# Reviewing a minibinder against a Pontibacter lipid-binding hydrolase

A tryptophan, set in a loop beside a phenylalanine, was the most distinctive residue of this site on a lipid-binding hydrolase from Pontibacter. Nearby lay acidic loops and strands bearing hydrophobic side chains.

Target sequence: MKLKYTLLLTLFLSLGFLTSCDDDDEEEIAYTATYPISGDWSVTFSIETAPGQFEPLVEHTEVLIYNTAANVPTEVWIDDEGHFWDFKVRTPININNLTFGGENLENMSYNSQVTVTDGQVFLNAVEVNNIMRDSIYFRVSFSDDEEPFGTIYHVYGHRSTGFE

Starting 84-residue minibinder: RMTRKERTFDTEEELLDFLRSEGLDIEAFLKFVESDDPDSKIVDPEGIEIYRYIHTDEKGEKFISFLNRDPETGKWKVILYHQR

Predicted complex (target, then binder):
């Protein structure tokens, strides 16, 4: 009685492993050409109020970075979703060194220009809730900021899981 | 949407008129300034005191102001952010 049950259990486990291996071999996660620059980013927009002193303006807000329809490793959309200045811009990137930026980029949200400089992704660079996360930094300025030239905003944060 | 304005005024009255025209609650602002809350004070490397005021109005619109008195001119200087 116990021997029959033991043989049946052993056979079932063996078949389960073979099926699992085949499924694992067939499953691949396809990333966009713009990963790891693309992602959902939790960021703070800040202003330099004095040399070397930065004050937050909007904290723990979302910036979306994603591939264009062409899905090429040379450009992304950057979209603040209206949480700060209301901008969406097609932005040049370098996937080899994880940098991004461009001058006087056309804002798709309304008629203005946006400049992104010193964009950089850092892999596994910050700890959030005891887990290492990718971090991001860039500077941004807006053509419709107050004349003659707008303030440069400093943006920093980490990759979001969508539940943080 | 965030907007930014930077202004310099000769008098406190002119500053308050500007803030009022931008929709800031003057009574709440004055009460805050009179409280002299140390958590709202920023001292830059040159020793200039900057007061940061943060307020969300009844419509849910956020105001952030950075206020100081310019030590060289004696004038009131404000940087106002308004998020609609």
């Amino acid at each position: 009685m116990k021997l029959k049950y033991t043989l049946l259990l052993t056979l079932f486990l063996s078949l389960g492993f073979l099926t699992s291996c085949d499924d694992d071999d067939e499953e691949e996660i396809a990333y966009t050409a713009t990963y790891p620059i693309s992602g959902d980013w939790s960021v703070t927009f800040s202003i330099e109020t004095a040399p070397g002193q930065f004050e937050p303006l909007v904290e723990h807000t979302e910036v979306l970075i994603y591939n264009t329809a062409a899905n090429v490793p040379t450009e992304v959309w950057i979209d603040d979703e209206g949480h700060f200045w209301d901008f969406k811009v097609r932005t040049p990137i370098n996937i080899n060194n994880l940098t991004f930026g461009g001058e006087n980029l056309e804002n798709m949200s309304y008629n203005s220009q946006v400049t992104v400089t010193d964009g950089q992704v850092f892999l596994n660079a910050v700890e959030v809730n005891n887990i290492m996360r990718d971090s991001i930094y860039f500077r941004v300025s807006f053509s419709d900021d107050e004349e003659p030239f707008g303030t440069i905003y400093h943006v920093y944060g980490h990759r979001s899981t969508g539940f943080e | 949407r965030m907007t930014r304005k930077e202004r310099t005024f000769d008098t406190e009255e002119e500053l308050l008129d500007f803030l009022r025209s931008e929709g800031l609650d003057i009574e709440a602002f004055l009460k805050f300034v009179e409280s002299d809350d140390p958590d709202s004070k920023i001292v830059d490397p040159e020793g200039i005191e900057i007061y940061r005021y943060i307020h969300t109005d009844e419509k849910g619109e956020k105001f952030i102001s950075f206020l100081n008195r310019d030590p060289e001119t004696g004038k009131w200087k404000v940087i106002l952010y308004h998020q609609r």

All structures and changes in binding were computed, not measured. Every replacement was made in the binder, and each mutant was compared with the baseline, the best design up to that point.

## Ile64 to Met

Ile64, in the binder's fourth strand, packed against target Leu57. When Met was introduced, predicted binding declined. The mutant could not be placed reliably on the target. A compact, branched side chain may have suited both the strand and Leu57 better than flexible methionine.

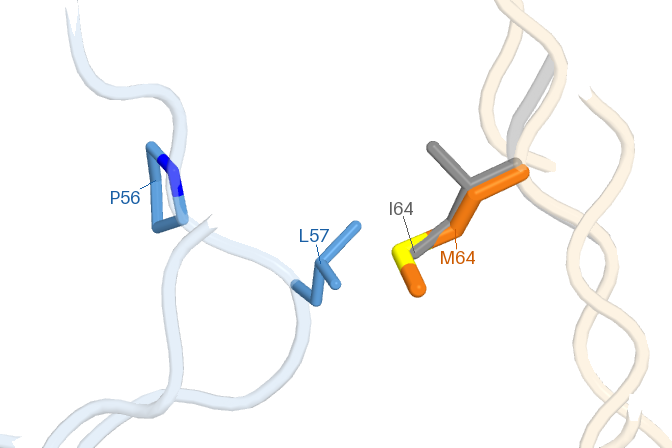
Ile64 to Met, laid onto the earlier pose near target Pro56 and Leu57, with the old side chain gray, the new one orange and target residues blue. These views use one predicted model apiece and draw its polar contacts as dashes; the text goes by what most predictions agree on, which may be fewer bonds.

## Phe66 to Tyr and Gln83 to Met

Phe66, in strand four, lay against target Ile47, Thr49, Glu55 and Leu57, while Gln83, in strand five, hydrogen-bonded to the backbone of target His83. The short version: likely worse binding. No dependable pose emerged. Tyrosine may have brought a hydroxyl into greasy surroundings, and methionine could not replace the amide's bond, so either was suspect.

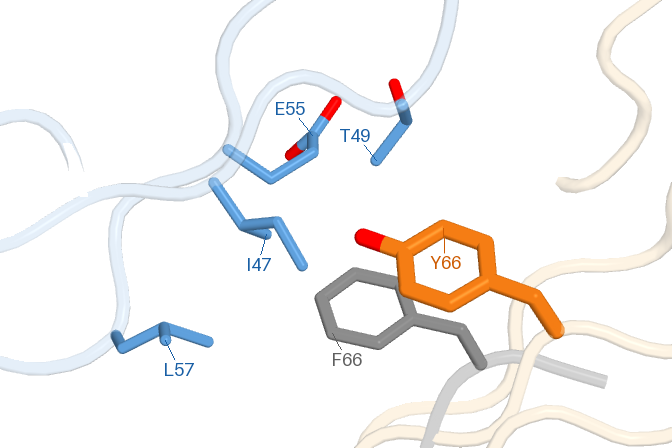
Phe66 to Tyr beside target Ile47, Thr49, Glu55 and Leu57.

## Arg4 to Gly and Arg7 to Asn

Both arginines sat in the first strand. Arg4 formed a salt bridge with target Asp145 and both packed against and hydrogen-bonded to target Thr151; Arg7 paired with target Glu146. Predicted binding by this mutant trailed the baseline's, and its placement was uncertain. Removing two positive charges opposite an acidic loop was a plausible cause, and glycine may also have loosened the strand.

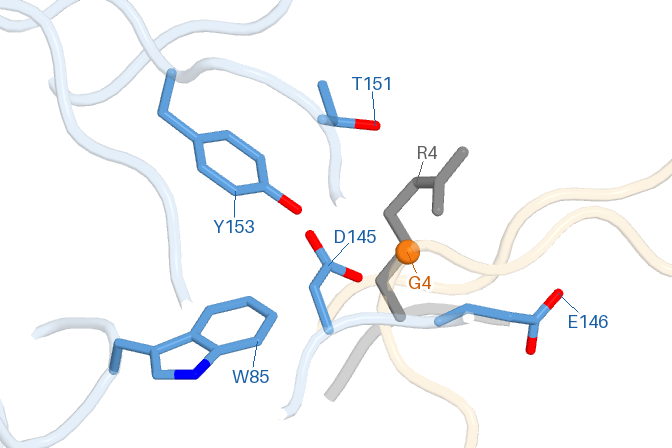
Arg4 to Gly, laid onto the earlier pose near target Asp145, Glu146 and Thr151.

## Pro45 to Tyr and Glu46 to Gly

Pro45, in strand two, only grazed target Ala50, Pro51 and Gln53, and Glu46, in the following loop, had no lasting contact. All told, this mutant was predicted to bind far more strongly, and it became the baseline.

Tyr45 packed against target Ala50 and Gln53, while Gly46 made no steady contact. The binder shifted, gaining a salt bridge from Arg52 to target Glu59 and losing a backbone hydrogen bond from Met2 to target Phe84. The ring offered more packing surface and glycine may have eased the turn, but their contributions could not be separated.

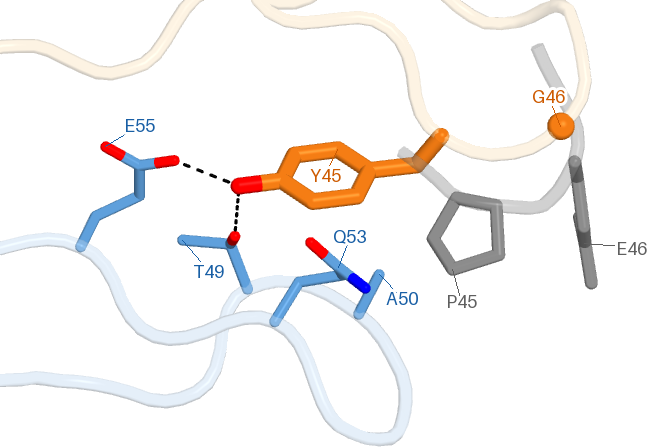
Pro45 to Tyr and Glu46 to Gly near target Thr49, Ala50, Gln53 and Glu55, with the old binder laid onto the new pose.

## Arg52 to Glu and Ile64 to Lys

Besides pairing with target Glu59, Arg52 in strand three packed on target Pro56 and hydrogen-bonded to its backbone. Ile64 still touched target Leu57. When both replacements were introduced, predicted binding fell sharply, leaving no credible pose. Glu52 would have faced like charges, and Lys64 would have put a charge against a leucine; either could have been costly.

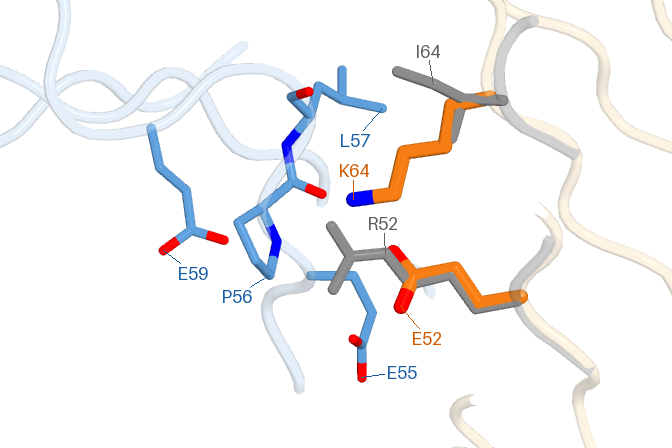
Arg52 to Glu and Ile64 to Lys, laid onto the earlier pose near target Glu55, Pro56, Leu57 and Glu59.

## Met2 to Asn and Arg4 to Lys

Met2, in strand one, rested on target Phe84 and Trp85, and Arg4 on target Thr151. The short version: likely much worse binding.

In a shifted pose, Asn2 hydrogen-bonded to the backbone of target Phe84 but packed on neither ring. Lys4 touched target Ile47, hydrogen-bonded to Thr151 and paired with Asp145. Elsewhere, some packing was gained, but the binder's Glu6 and Arg52 lost hydrogen bonds and Tyr45 left target Ala50. The new contacts may not have repaid these losses and the uncovering of the aromatic pair.

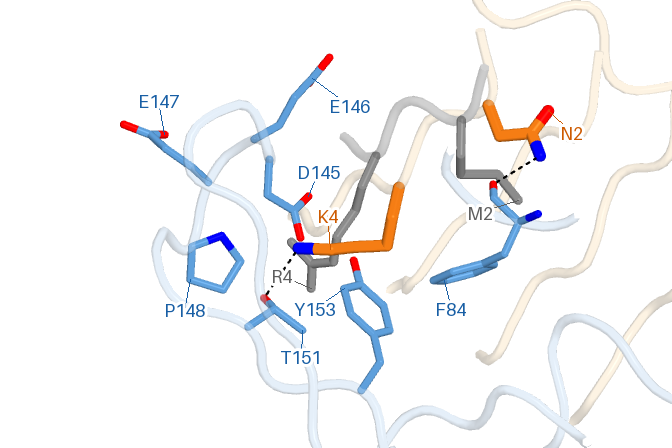
Met2 to Asn and Arg4 to Lys near target Phe84, Asp145 and Thr151.

## Lys31 to Pro

Lys31, in the binder's second helix, had no steady contact with the target. Predicted binding by the proline mutant resembled that of the baseline, which was retained. Pro31 also stayed clear of the target. The pose moved and Arg52 lost its bonds to target Pro56 and Glu59, suggesting that these particular pairings were dispensable.

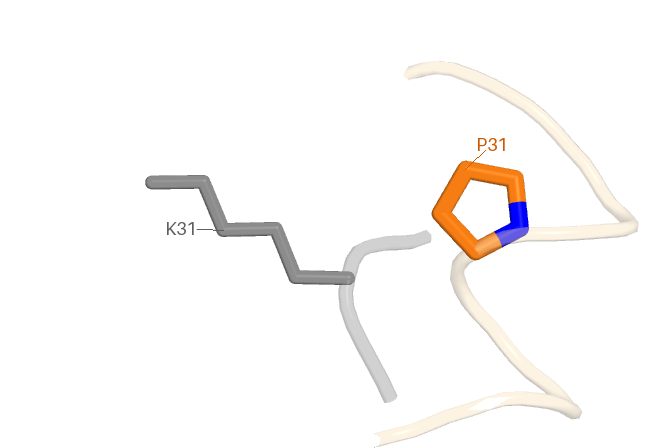
Lys31 to Pro, with no target residue close enough to draw.

## Glu6 to Lys and Arg7 to Asn

These first-strand neighbors both held target Glu146, Glu6 through a backbone hydrogen bond and Arg7 through a salt bridge. All told, the mutant was expected to bind far more weakly. Its position on the target was unresolved. Asparagine could not keep the charge pair, and a lysine next door apparently did not compensate, or did harm of its own.

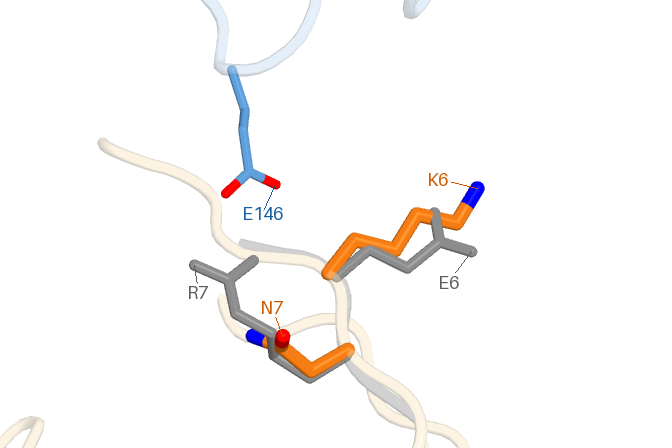
Glu6 to Lys and Arg7 to Asn, laid onto the earlier pose near target Glu146.

## Met2 to Leu and Lys62 to Arg

Met2 covered target Phe84 and Trp85, while Lys62, in strand four, only brushed target Leu57. When the pair was introduced, predicted binding dropped steeply, and no trustworthy pose was found. Both replacements preserved chemical character, so shape may have mattered, though this mutant alone could not show at which position.

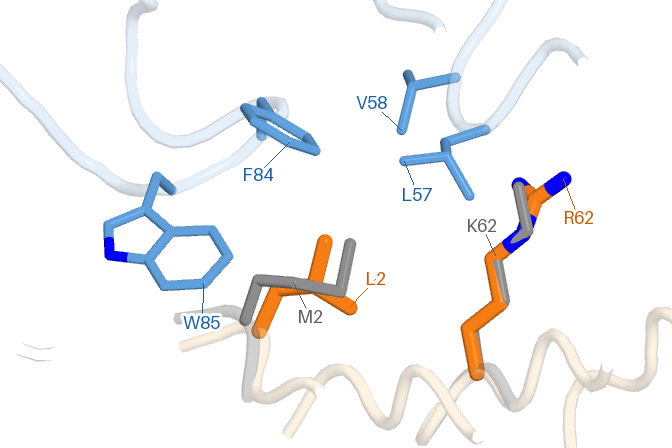
Met2 to Leu and Lys62 to Arg, laid onto the earlier pose near target Leu57, Val58, Phe84 and Trp85.

## Lys62 to Arg

Here only Lys62, with its glancing contact on target Leu57, was replaced. The short version: likely better binding, and this mutant became the baseline.

Arg62 hydrogen-bonded to the backbone of target Leu57, probably helped by its reach and multiple donors. As the pose shifted, Met2 regained its backbone bond to target Phe84, while Gln83 lost a bond to that residue and Arg52 lost target Glu59. The result implicated Leu2 in the preceding decline: a branched side chain may have fitted the aromatic pair poorly.

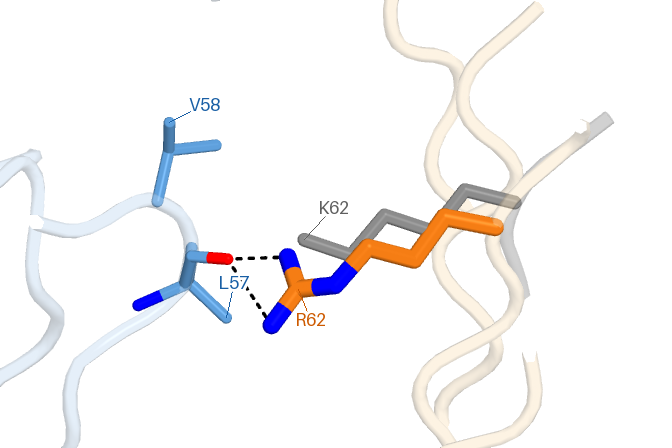
Lys62 to Arg beside target Leu57 and Val58.

## Tyr81 to Trp

Tyr81, in strand five, packed against target Leu57 and Tyr153 and hydrogen-bonded to the latter. Predicted binding by the tryptophan mutant fell far short of the baseline's. Trp81 kept those interactions and added target Ile47, so the contacts did not explain the loss. The larger ring may have strained the fit.

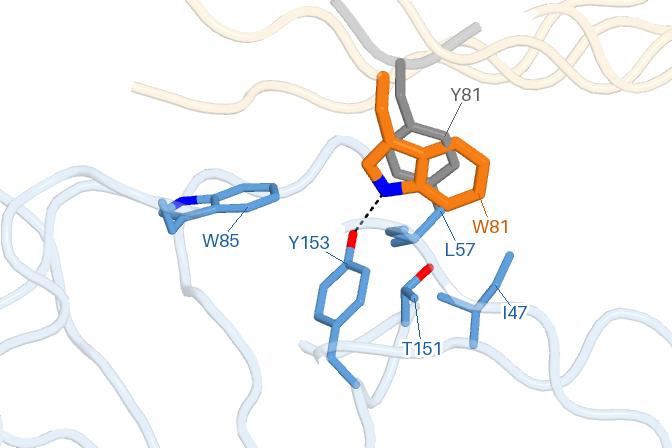
Tyr81 to Trp among target Ile47, Leu57, Trp85, Thr151 and Tyr153.

## Arg7 to Tyr and Val43 to Glu

Arg7 paired with target Glu146, and Val43, in strand two, lightly touched target Thr49 and Ala50. All told, the modelled mutant bound much more weakly and found no convincing orientation. Losing the salt bridge may have hurt, as may adding an acid near an already acidic surface.

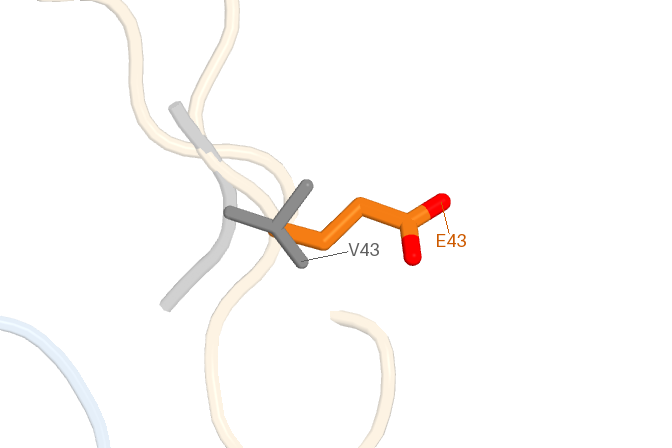
Val43 to Glu, with no target residue close enough to draw.

## Asp44 to Glu and Arg62 to His

Asp44, in strand two, skimmed target Thr49 and Ala50, while Arg62 bonded to the backbone of target Leu57. When these replacements were introduced, predicted binding declined markedly.

Glu44 made a backbone hydrogen bond to target Thr49 and packed on Ala50, but His62 lost contact, probably being too short. The binder shifted, separating Ile42 from target Glu55 and Phe66 from target Ile47, and breaking Arg4's hydrogen bond to target Thr151. Neither replacement was tested alone.

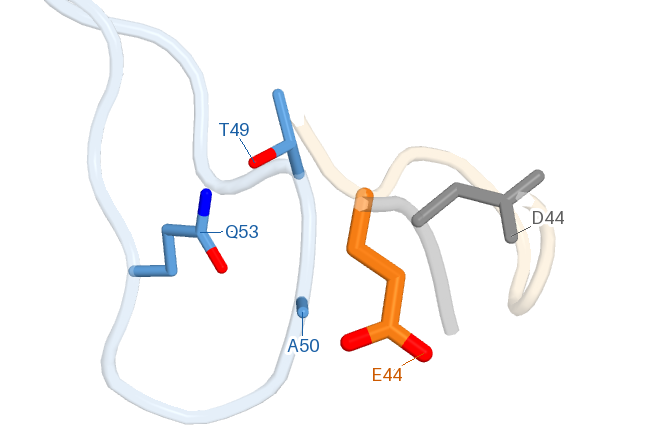
Asp44 to Glu near target Thr49, Ala50 and Gln53.

## Lys31 to Pro and Tyr51 to Arg

Neither Lys31, in helix two, nor Tyr51, in strand three, steadily touched the target. The short version: likely better binding, and the pair was carried forward.

The new residues made no steady contact either. However, Lys41 gained a salt bridge to target Glu55 as Ile42 left it, and the backbones of Asp44 and Gly46 hydrogen-bonded to target Thr49. The effect appeared indirect, perhaps a resettling of strand two. Pro31 alone had been neutral on an earlier baseline, hinting at Arg51 or the combination.

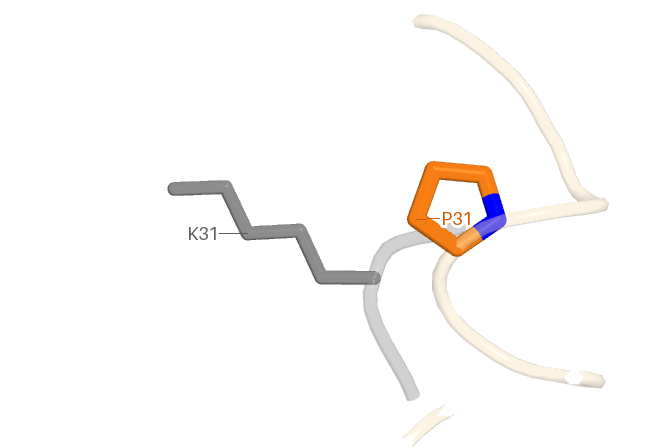
Lys31 to Pro, with no target residue near enough to show.

## Arg7 to Lys and Tyr45 to Phe

Arg7 still paired with target Glu146, and Tyr45 now lay against target Ile47 and Thr49. Predicted binding by this mutant lagged far behind the baseline's. Lys7 made no steady contact despite its charge, and Phe45 kept only Thr49. Shorter reach at either position may have been responsible.

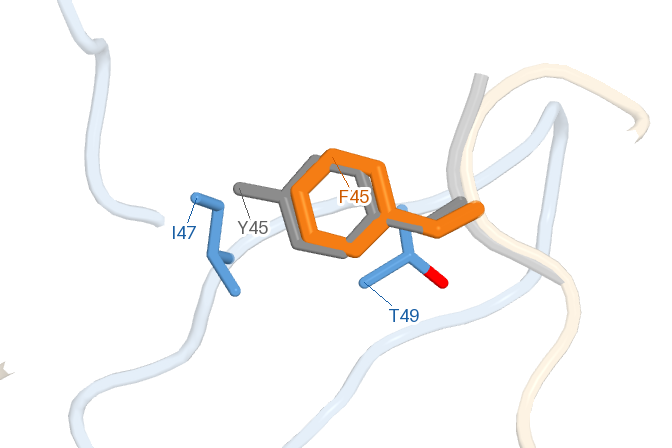
Tyr45 to Phe beside target Ile47 and Thr49.

## The final design and what the target favored

The best design carried Lys31 to Pro, Pro45 to Tyr, Glu46 to Gly, Tyr51 to Arg and Lys62 to Arg. It had a confidently modelled interface and was predicted to bind far better than the start.

Final sequence: RMTRKERTFDTEEELLDFLRSEGLDIEAFLPFVESDDPDSKIVDYGGIEIRRYIHTDEKGERFISFLNRDPETGKWKVILYHQR

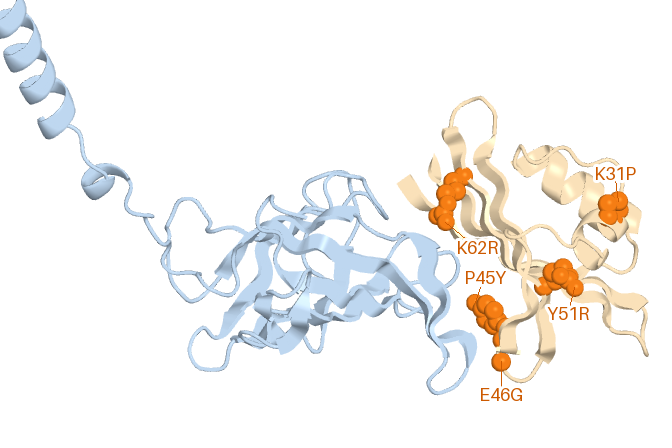
The final complex, with the target pale blue, the binder pale orange and the side chains that differ from the start as orange spheres.

The predictions favored closely fitted hydrophobic side chains: the binder's Met2 on target Phe84 and Trp85, and Tyr45, Ile64, Phe66 and Tyr81 across the patch formed by target Ile47, Thr49, Leu57 and Tyr153. Around these, they favored long basic side chains, with Arg62 reaching the backbone of target Leu57, Arg7 paired with target Glu146, and Lys41 and Arg52 with target Glu55. Backbone bonds from binder positions 44 and 46 to target Thr49 accompanied the last predicted gain.

The clearest things to avoid were Met at binder position 64 and Trp at 81, each tested alone, followed by Leu at 2. Every mutant that gave up Arg7 also had weaker predicted binding, though always alongside a second replacement. At these positions, the predictions favored keeping the exact shape and reach of a side chain as well as its chemistry.